Mutating a minibinder against a DUF1320 domain-containing protein

The surface this binder covers belongs to a DUF1320 domain-containing protein from Flammeovirgaceae. It is a helical patch of mixed hydrophobic and charged side chains, bordered by loops. The binder is a helical minibinder of 63 residues. All structures and effects on binding described here are computed predictions, not measurements.

The target sequence: MTFIIPSDYNLQLQREIRAFLDDSEDQRLKQAEESAIAQMISHLNVRYDVDQIFFDVPLYDASENYEAGDFCYFKQEEQEVTQYKAYTCISTVSGEDPDTSGNFTQKDPRHSLIKMYCIDIALYHAYSAFAVADVPTHRKQRYDDAIEWLMGIADGTLQAVLPEKEEGEDNSTLIRFGSHPKECHRY

The starting binder: DRFLEIIRRDLSLLLDWYDYEESSPEEFRQAFKDYLESVFGDPEDEEFQRLLEEYLYEWIRRR

Predicted starting complex, target first:
Amino acid sequence: MTFIIPSDYNLQLQREIRAFLDDSEDQRLKQAEESAIAQMISHLNVRYDVDQIFFDVPLYDASENYEAGDFCYFKQEEQEVTQYKAYTCISTVSGEDPDTSGNFTQKDPRHSLIKMYCIDIALYHAYSAFAVADVPTHRKQRYDDAIEWLMGIADGTLQAVLPEKEEGEDNSTLIRFGSHPKECHRY
Amino acid sequence: DRFLEIIRRDLSLLLDWYDYEESSPEEFRQAFKDYLESVFGDPEDEEFQRLLEEYLYEWIRRR
């Protein structure tokens, strides 16, 4: 499964966007998602390990052996709506469905803030690219907020609880204020 | 201390997002548990539980 999946939009989908997904191929939203991820990577990659941030979650496979810490999506049908819920394995198991197994717990392995911003950026691109009337004011505001956050991450004015790059890269990438030659300090 | 400032900023951003979307109590609680578990690791952590209850209360209060 891709990093962002259709059920991630369940809260944010307007009737217009939902109808758009139903009437067209989902390539438009996928293109917006790919653009959003690329845009986020260009900022996050300055300080953070983007390969640990953006990853695909595999769909549950009953033939696979799961070990503690493994994760998957489990496909569920609710009133004719397909949903995918994220589960994390807590004890070694095979052949047990995550929604009824005591060896799984419902846990999304994706960082909640990264998911949030990725959705906001993708929806902004989808609204902009497909001429669905004017872009709603709140979509523009959320996009601007996401970009501001990404810029603060890249220039070091903001920090996040995310996987960091190797120690040597941290030292040279972060531009540590305390690493100036001592005669500079003080001055 | 700086770590806690980062966490509270992240939680405030998530709170504003879920409040605007009119999420269910279950969706809100799960999202915040997922975030806090990724940060603290142990759901039995006292700070984990305090933060979860604080932001759940604030979310309810805003509605």

In the starting model, the binder's first helix lays D10, L13 and L14 against target L113, while binder W17, Y20 and E21 gather around target R142. The second helix runs along the target from Q106 to S112. Each mutant is made from, and compared with, the template, meaning the best design so far.

Can the F3H mutant out-bind the template? No, it is predicted to tie, so the template stays. F3, in the first helix, rests against target V161, whereas histidine finds no steady partner. Binder R9 also loses its contact with target L158, so neither contact seems essential.

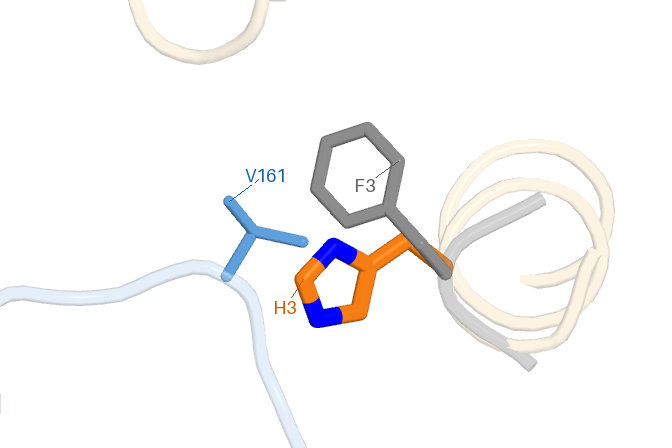
F3H near target V161, with the old side chain in gray, the new one in orange and target residues in blue. In every panel, a dashed line is a polar contact in that particular model; the text goes by what most predictions agree on, which may be fewer bonds.

Should I worry about what Y18F does to binding? Yes, binding is predicted to worsen. Without its hydroxyl, this first-helix ring no longer settles against target L11, which binder W17 touches instead. Binder E21 also loses its salt bridges to target R139 and R142. The hydroxyl may help position this end of the helix, although it has no modelled hydrogen bond to the target.

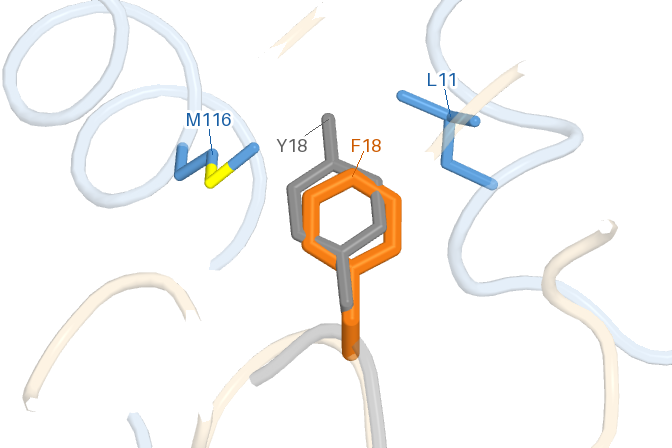
Y18F with target L11 and M116.

What do F3L and R9W together do to affinity? Predicted affinity drops sharply. These first-helix residues originally touch target V161 and L158, respectively, and the mutant cannot be placed on the target with confidence. Since position 3 tolerates histidine, the bulky, uncharged tryptophan is the likelier cause, but neither mutation is tested alone.

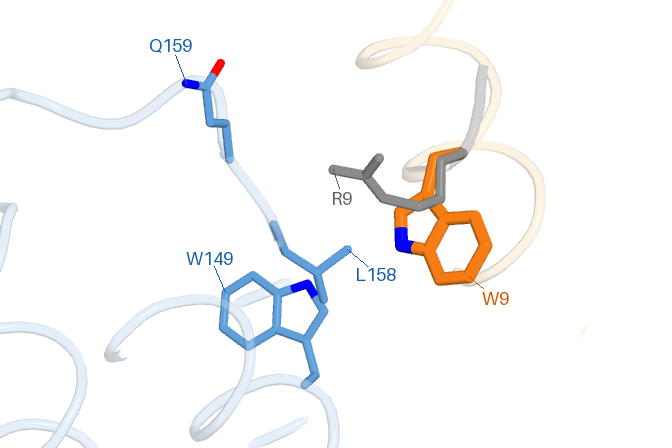
R9W near target W149, L158 and Q159, with the mutant laid onto the template's pose.

Can a mutant with E21A and Y35W bind better than the template? No, it is predicted to fall far short, and no reliable binding arrangement emerges. In the template, E21 lies against target L11 and Q12 and pairs with R139 and R142, while Y35 of the second helix meets target H111 and S112. One mutation removes reach and charge and the other adds bulk, so either could be responsible.

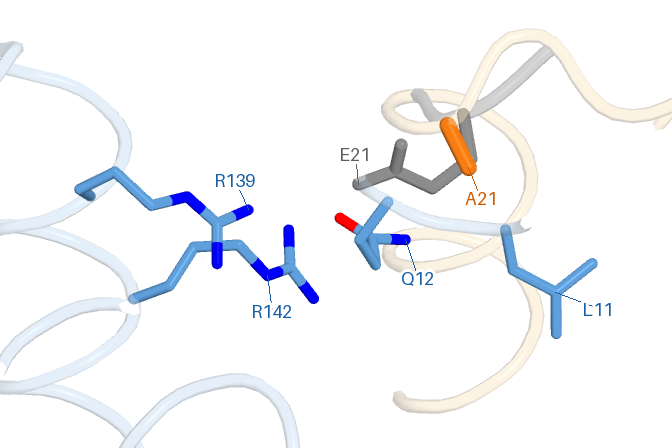
E21A with target L11, Q12, R139 and R142.

Is there reason to worry about combining D10V and L14W? Yes, binding is expected to be much worse, and the binder's position becomes uncertain. Both original residues lean on target L113 from the first helix, with L14 also reaching target S112 and M116. Tryptophan may be too large for that space, though its effect cannot be separated from the loss of the aspartate.

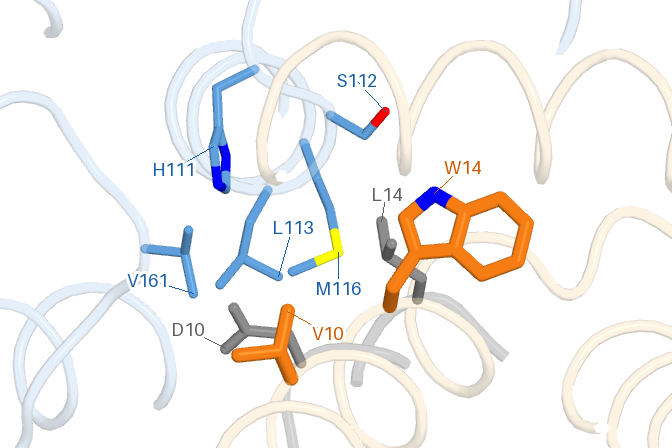
D10V and L14W near target S112, L113 and M116, with the mutant laid onto the template's pose.

How does W17N affect affinity? Computed affinity decreases greatly. Binder W17 fits among target Q12, M116, I119, D120 and R142 and forms a hydrogen bond to D120. With asparagine there, no dependable pose remains. Tryptophan offers a broad hydrophobic face together with a hydrogen-bond donor, which suits this mixed site. Asparagine can donate a hydrogen bond too, but probably cannot fill the space.

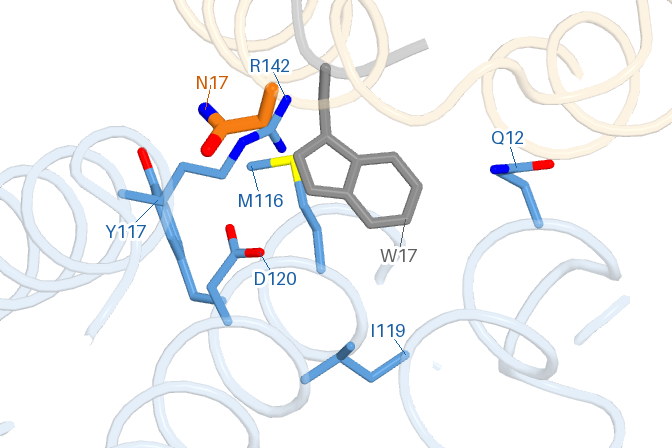
W17N among target Q12, M116, I119, D120 and R142.

Can I6Q with D10T beat the template? No, predicted binding is far weaker. In the template's first helix, I6 sits against target Q159 and A160, and D10 against target L113. The mutant adopts a different pose, in which Q6 hydrogen-bonds to target E148 and T10 only grazes target Y117 and D145. The original contacts may help hold the helix in place, but the share of each is unknown.

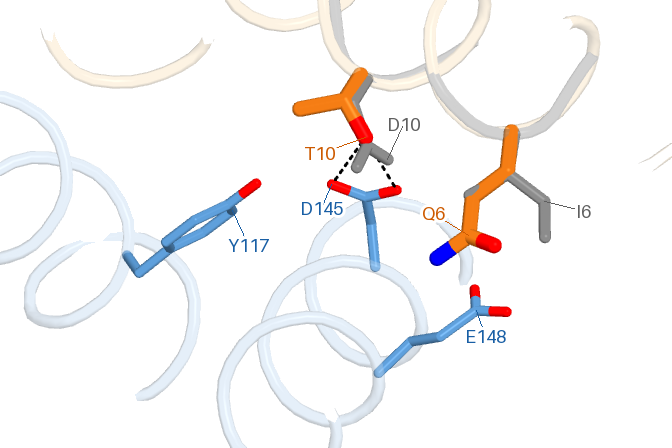
I6Q and D10T near target Y117, D145 and E148, with the old binder laid onto the new pose.

Should E37L worry me? No, it is predicted to leave binding about the same, and it is not kept. E37, in the second helix, lies along target K107 and forms a salt bridge with it. Leucine keeps the packing without the charge, which suggests that the bridge is dispensable. A hydrogen bond from binder R2 to target Q159 also disappears at no evident cost.

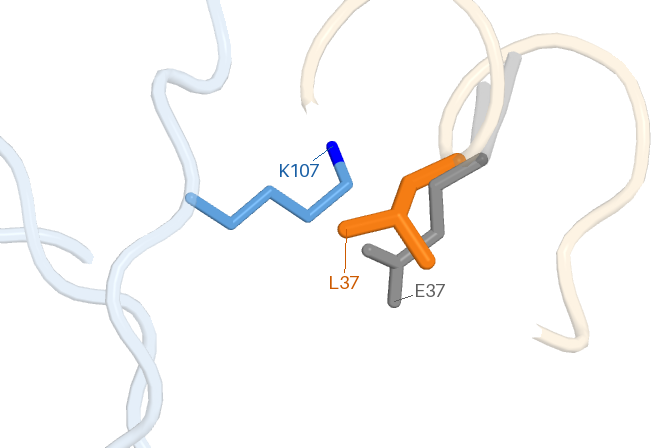
E37L beside target K107.

What is the effect of E27W on affinity? Modelled affinity decreases. The second-helix glutamate touches target L11, and tryptophan touches both L11 and N10. These contacts do not explain the decline, but they show that covering more of the target need not improve a design.

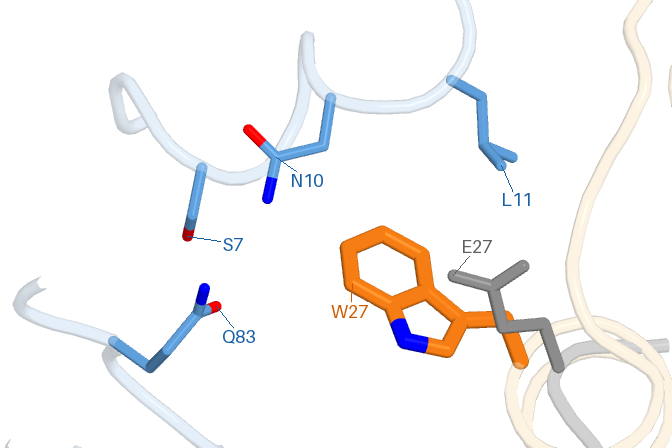
E27W with target S7, N10, L11 and Q83.

Can the mutant carrying W17F and E21W out-bind the template? No, it falls far short in the prediction, with no convincing placement on the target. Phenylalanine is smaller than W17 and cannot make its hydrogen bond to target D120. One helical turn away, a large ring replaces the glutamate that pairs with target R139 and R142. Lost hydrogen bonding and crowding are both plausible causes, and this pair cannot distinguish them.

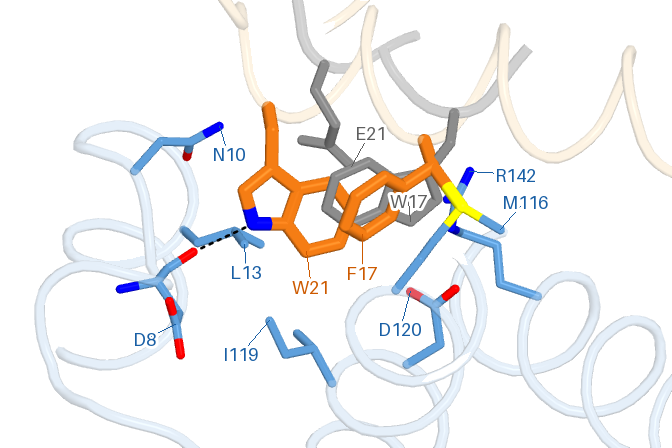
W17F and E21W with target N10, L13, M116, D120 and R142.

Should I be concerned about Y20D? Yes, binding is expected to weaken. Y20, late in the first helix, lies against target H138 and R142 and hydrogen-bonds to H138. Aspartate trades all this for a salt bridge to R142. Although binder W17 gains contact with target L13 and binder S23 gains a hydrogen bond to target N10, the tyrosine's ring and hydroxyl appear to be worth more.

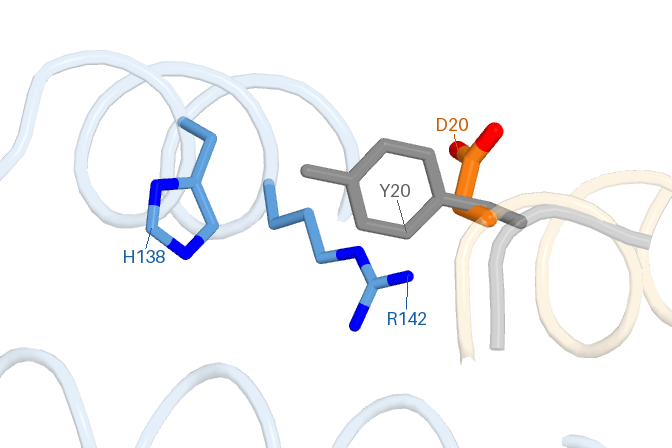
Y20D with target H138 and R142.

How does affinity respond to R9K? It is predicted to fall steeply, even though the positive charge is preserved. Arginine rests on target L158, which lysine hardly reaches, and binder L14 loses its contact with target M116. The L158 contact also vanishes with F3H, harmlessly, so the disturbance at L14 may be the more telling change.

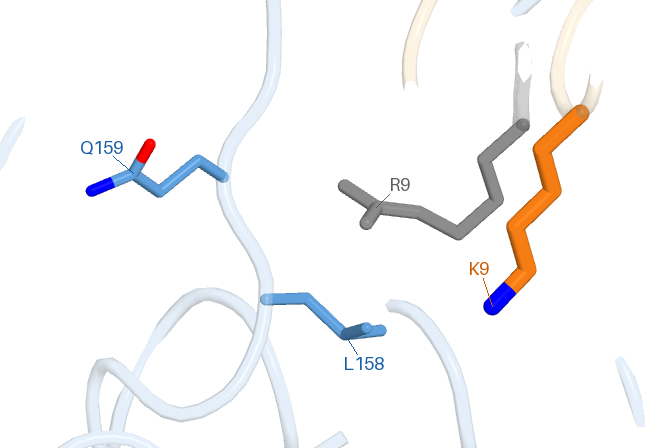
R9K beside target L158 and Q159.

Can S23A together with S38G out-bind the template? Yes, it is predicted to, and this mutant becomes the template. Binder position 23, in a loop, only brushes target L11 as either serine or alanine. In the second helix, S38 has no steady partner and glycine just grazes target F177. Elsewhere, binder E22 gains a salt bridge to target R15, while binder R9 slips off target L158. A small adjustment in how the binder sits may be responsible, but the direct contacts explain little, and neither mutation can take the credit alone.

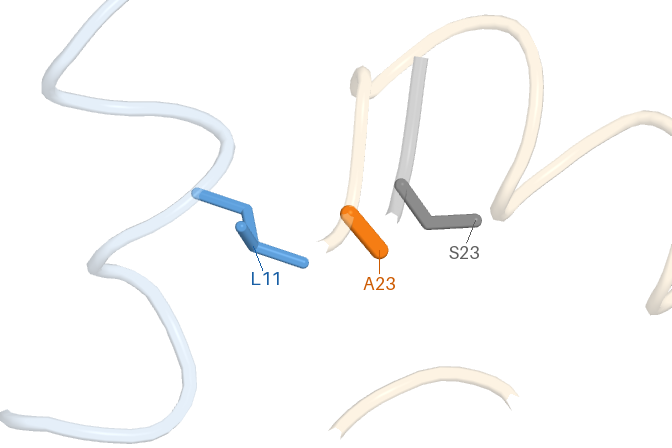
S23A beside target L11.

Need I worry about adding E21I? No, it is predicted to enhance binding, and it joins S23A and S38G in the template. The glutamate touches target L11 and Q12 and forms salt bridges with R139 and R142. Isoleucine instead nestles against target N10 and L13, with a backbone hydrogen bond to N10. Binder W17 shifts from target Q12 to target L13, binder E22 exchanges its bridge to target R15 for contact with Q12, and binder F3 eases off target V161. A compact hydrophobic side chain seems to fit here well enough to outweigh the salt bridges, which often contribute little when water competes for the charges.

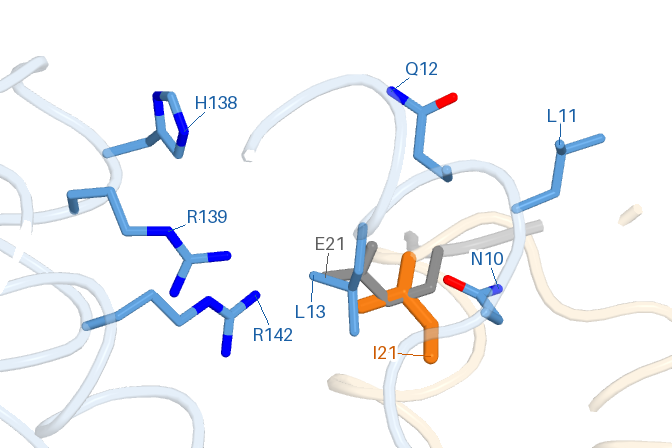
E21I with target N10, L11, Q12, L13, R139 and R142.

What does E37K do to affinity? Predicted affinity decreases greatly. Both side chains touch target K107, but lysine brings a positive charge next to another. Since neutral leucine is tolerated here in the starting design, repulsion is a likelier cause than the missing acid. The effect seems to spread, as binder L14 loses its packing with target M116, W17 its packing with target D120, and Q30 its hydrogen bond to the backbone of target Q106.

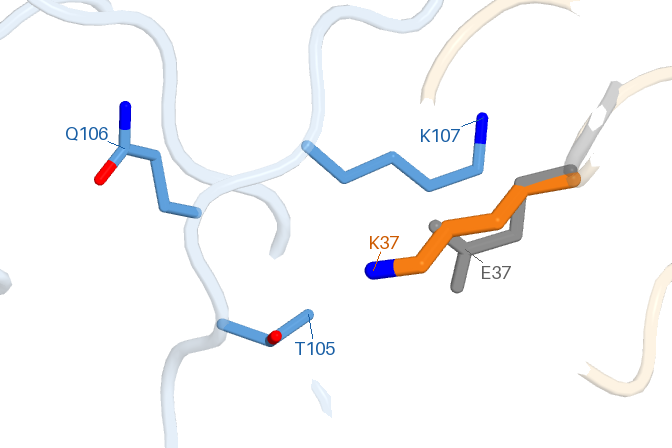
E37K near target T105, Q106 and K107.

Can the D10E mutant bind more tightly than the template? No, the prediction is a tie, so D10 stays. The longer glutamate still touches target L113, and adds packing with V161 and hydrogen bonds to target H111 and the V161 backbone. Binder Q30 meanwhile loses its hydrogen bond to target Q106. That loss, or the cost of ordering a more flexible side chain, may cancel the gains.

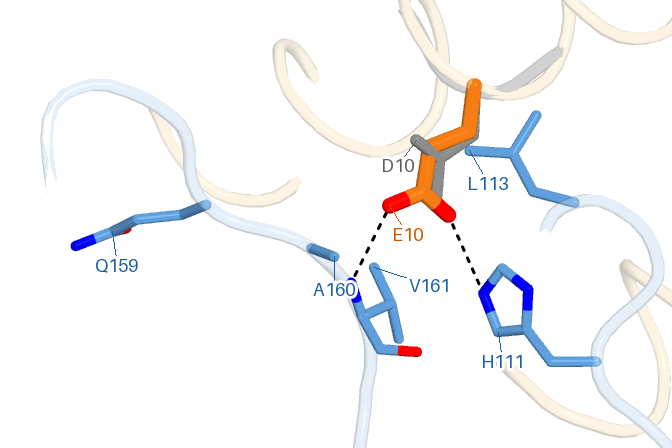
D10E with target H111, L113 and V161.

Is F3H a concern on the current template? No, modelled binding is essentially unchanged, and the mutation is not adopted. F3 by now only skims target V161, and histidine makes no lasting contact, so there seems to be little to lose.

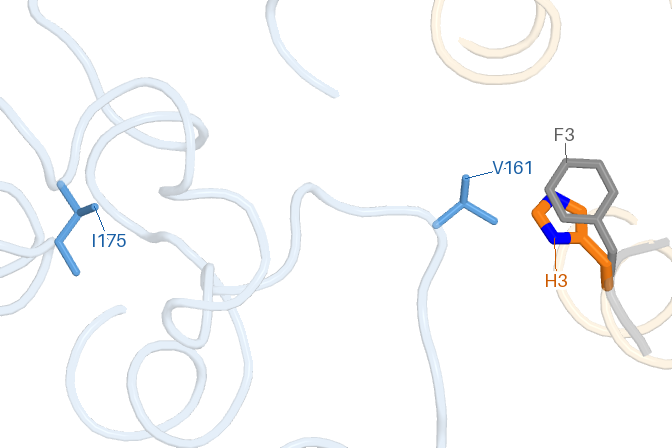
F3H near target V161 and I175.

How does affinity change when F3H is paired with L56M? There is no discernible effect on predicted affinity, and the template stays. Histidine again gives up a faint contact with target V161. Position 56, in the binder's third helix, has no steady contact with the target as either leucine or methionine, consistent with a mild swap away from the interface.

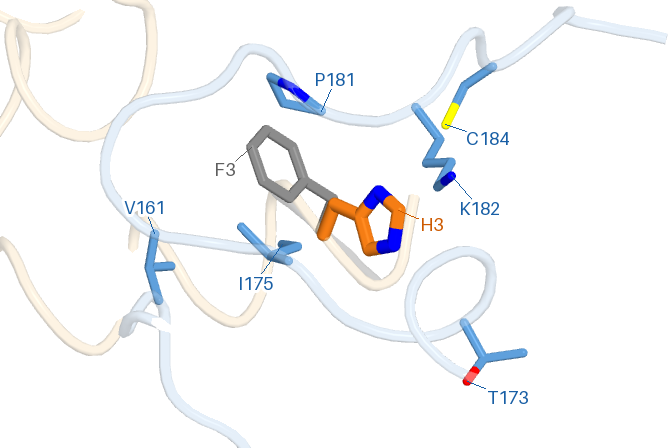
F3H in the mutant that also carries L56M, with target V161, T173, I175 and P181.

Which design comes out best overall? It is the one carrying E21I, S23A and S38G, which is predicted to bind far better than the starting binder and has a confidently modelled interface.

Its sequence: DRFLEIIRRDLSLLLDWYDYIEASPEEFRQAFKDYLEGVFGDPEDEEFQRLLEEYLYEWIRRR

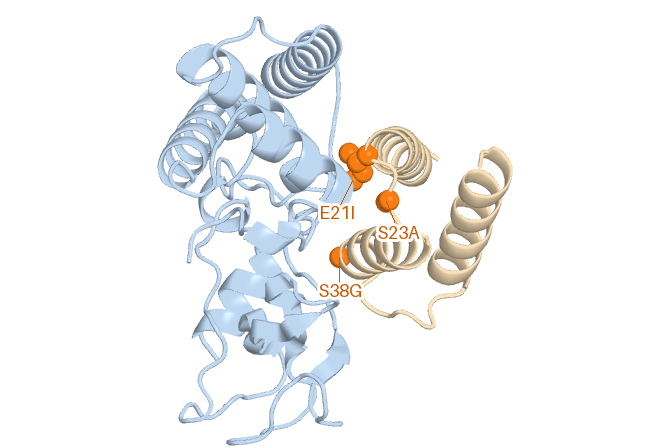
The final complex, with the target in pale blue, the binder in pale orange and the side chains that differ from the start as orange spheres.

What does this target want from a binder? The predictions favor a first helix that packs closely against the target's helical patch. At its center, binder W17 covers target L13, M116 and I119 and hydrogen-bonds to D120, while binder L14 meets target S112, L113 and M116. Nearby, they favor tyrosine at 20 against target H138 and R142, isoleucine at 21 against target N10 and L13, tyrosine over phenylalanine at 18, and arginine over lysine at 9. Either acidic residue serves at 10. The case for keeping binder I6, L14 and Y35 is less direct, resting on their contacts and on double mutants.

Along the second helix, binder Q30 and A31 make hydrogen bonds involving backbone with target Q106 and S112, and position 37 accepts glutamate or leucine beside target K107. Alanine at 23 and glycine at 38 are favored as a pair, while positions 3 and 56 appear to matter little. The predictions argue against shrinking W17, replacing Y20 with a short acid, putting a positive charge at 37, or adding tryptophan simply to gain surface, since every mutant with a new tryptophan fares worse than its template.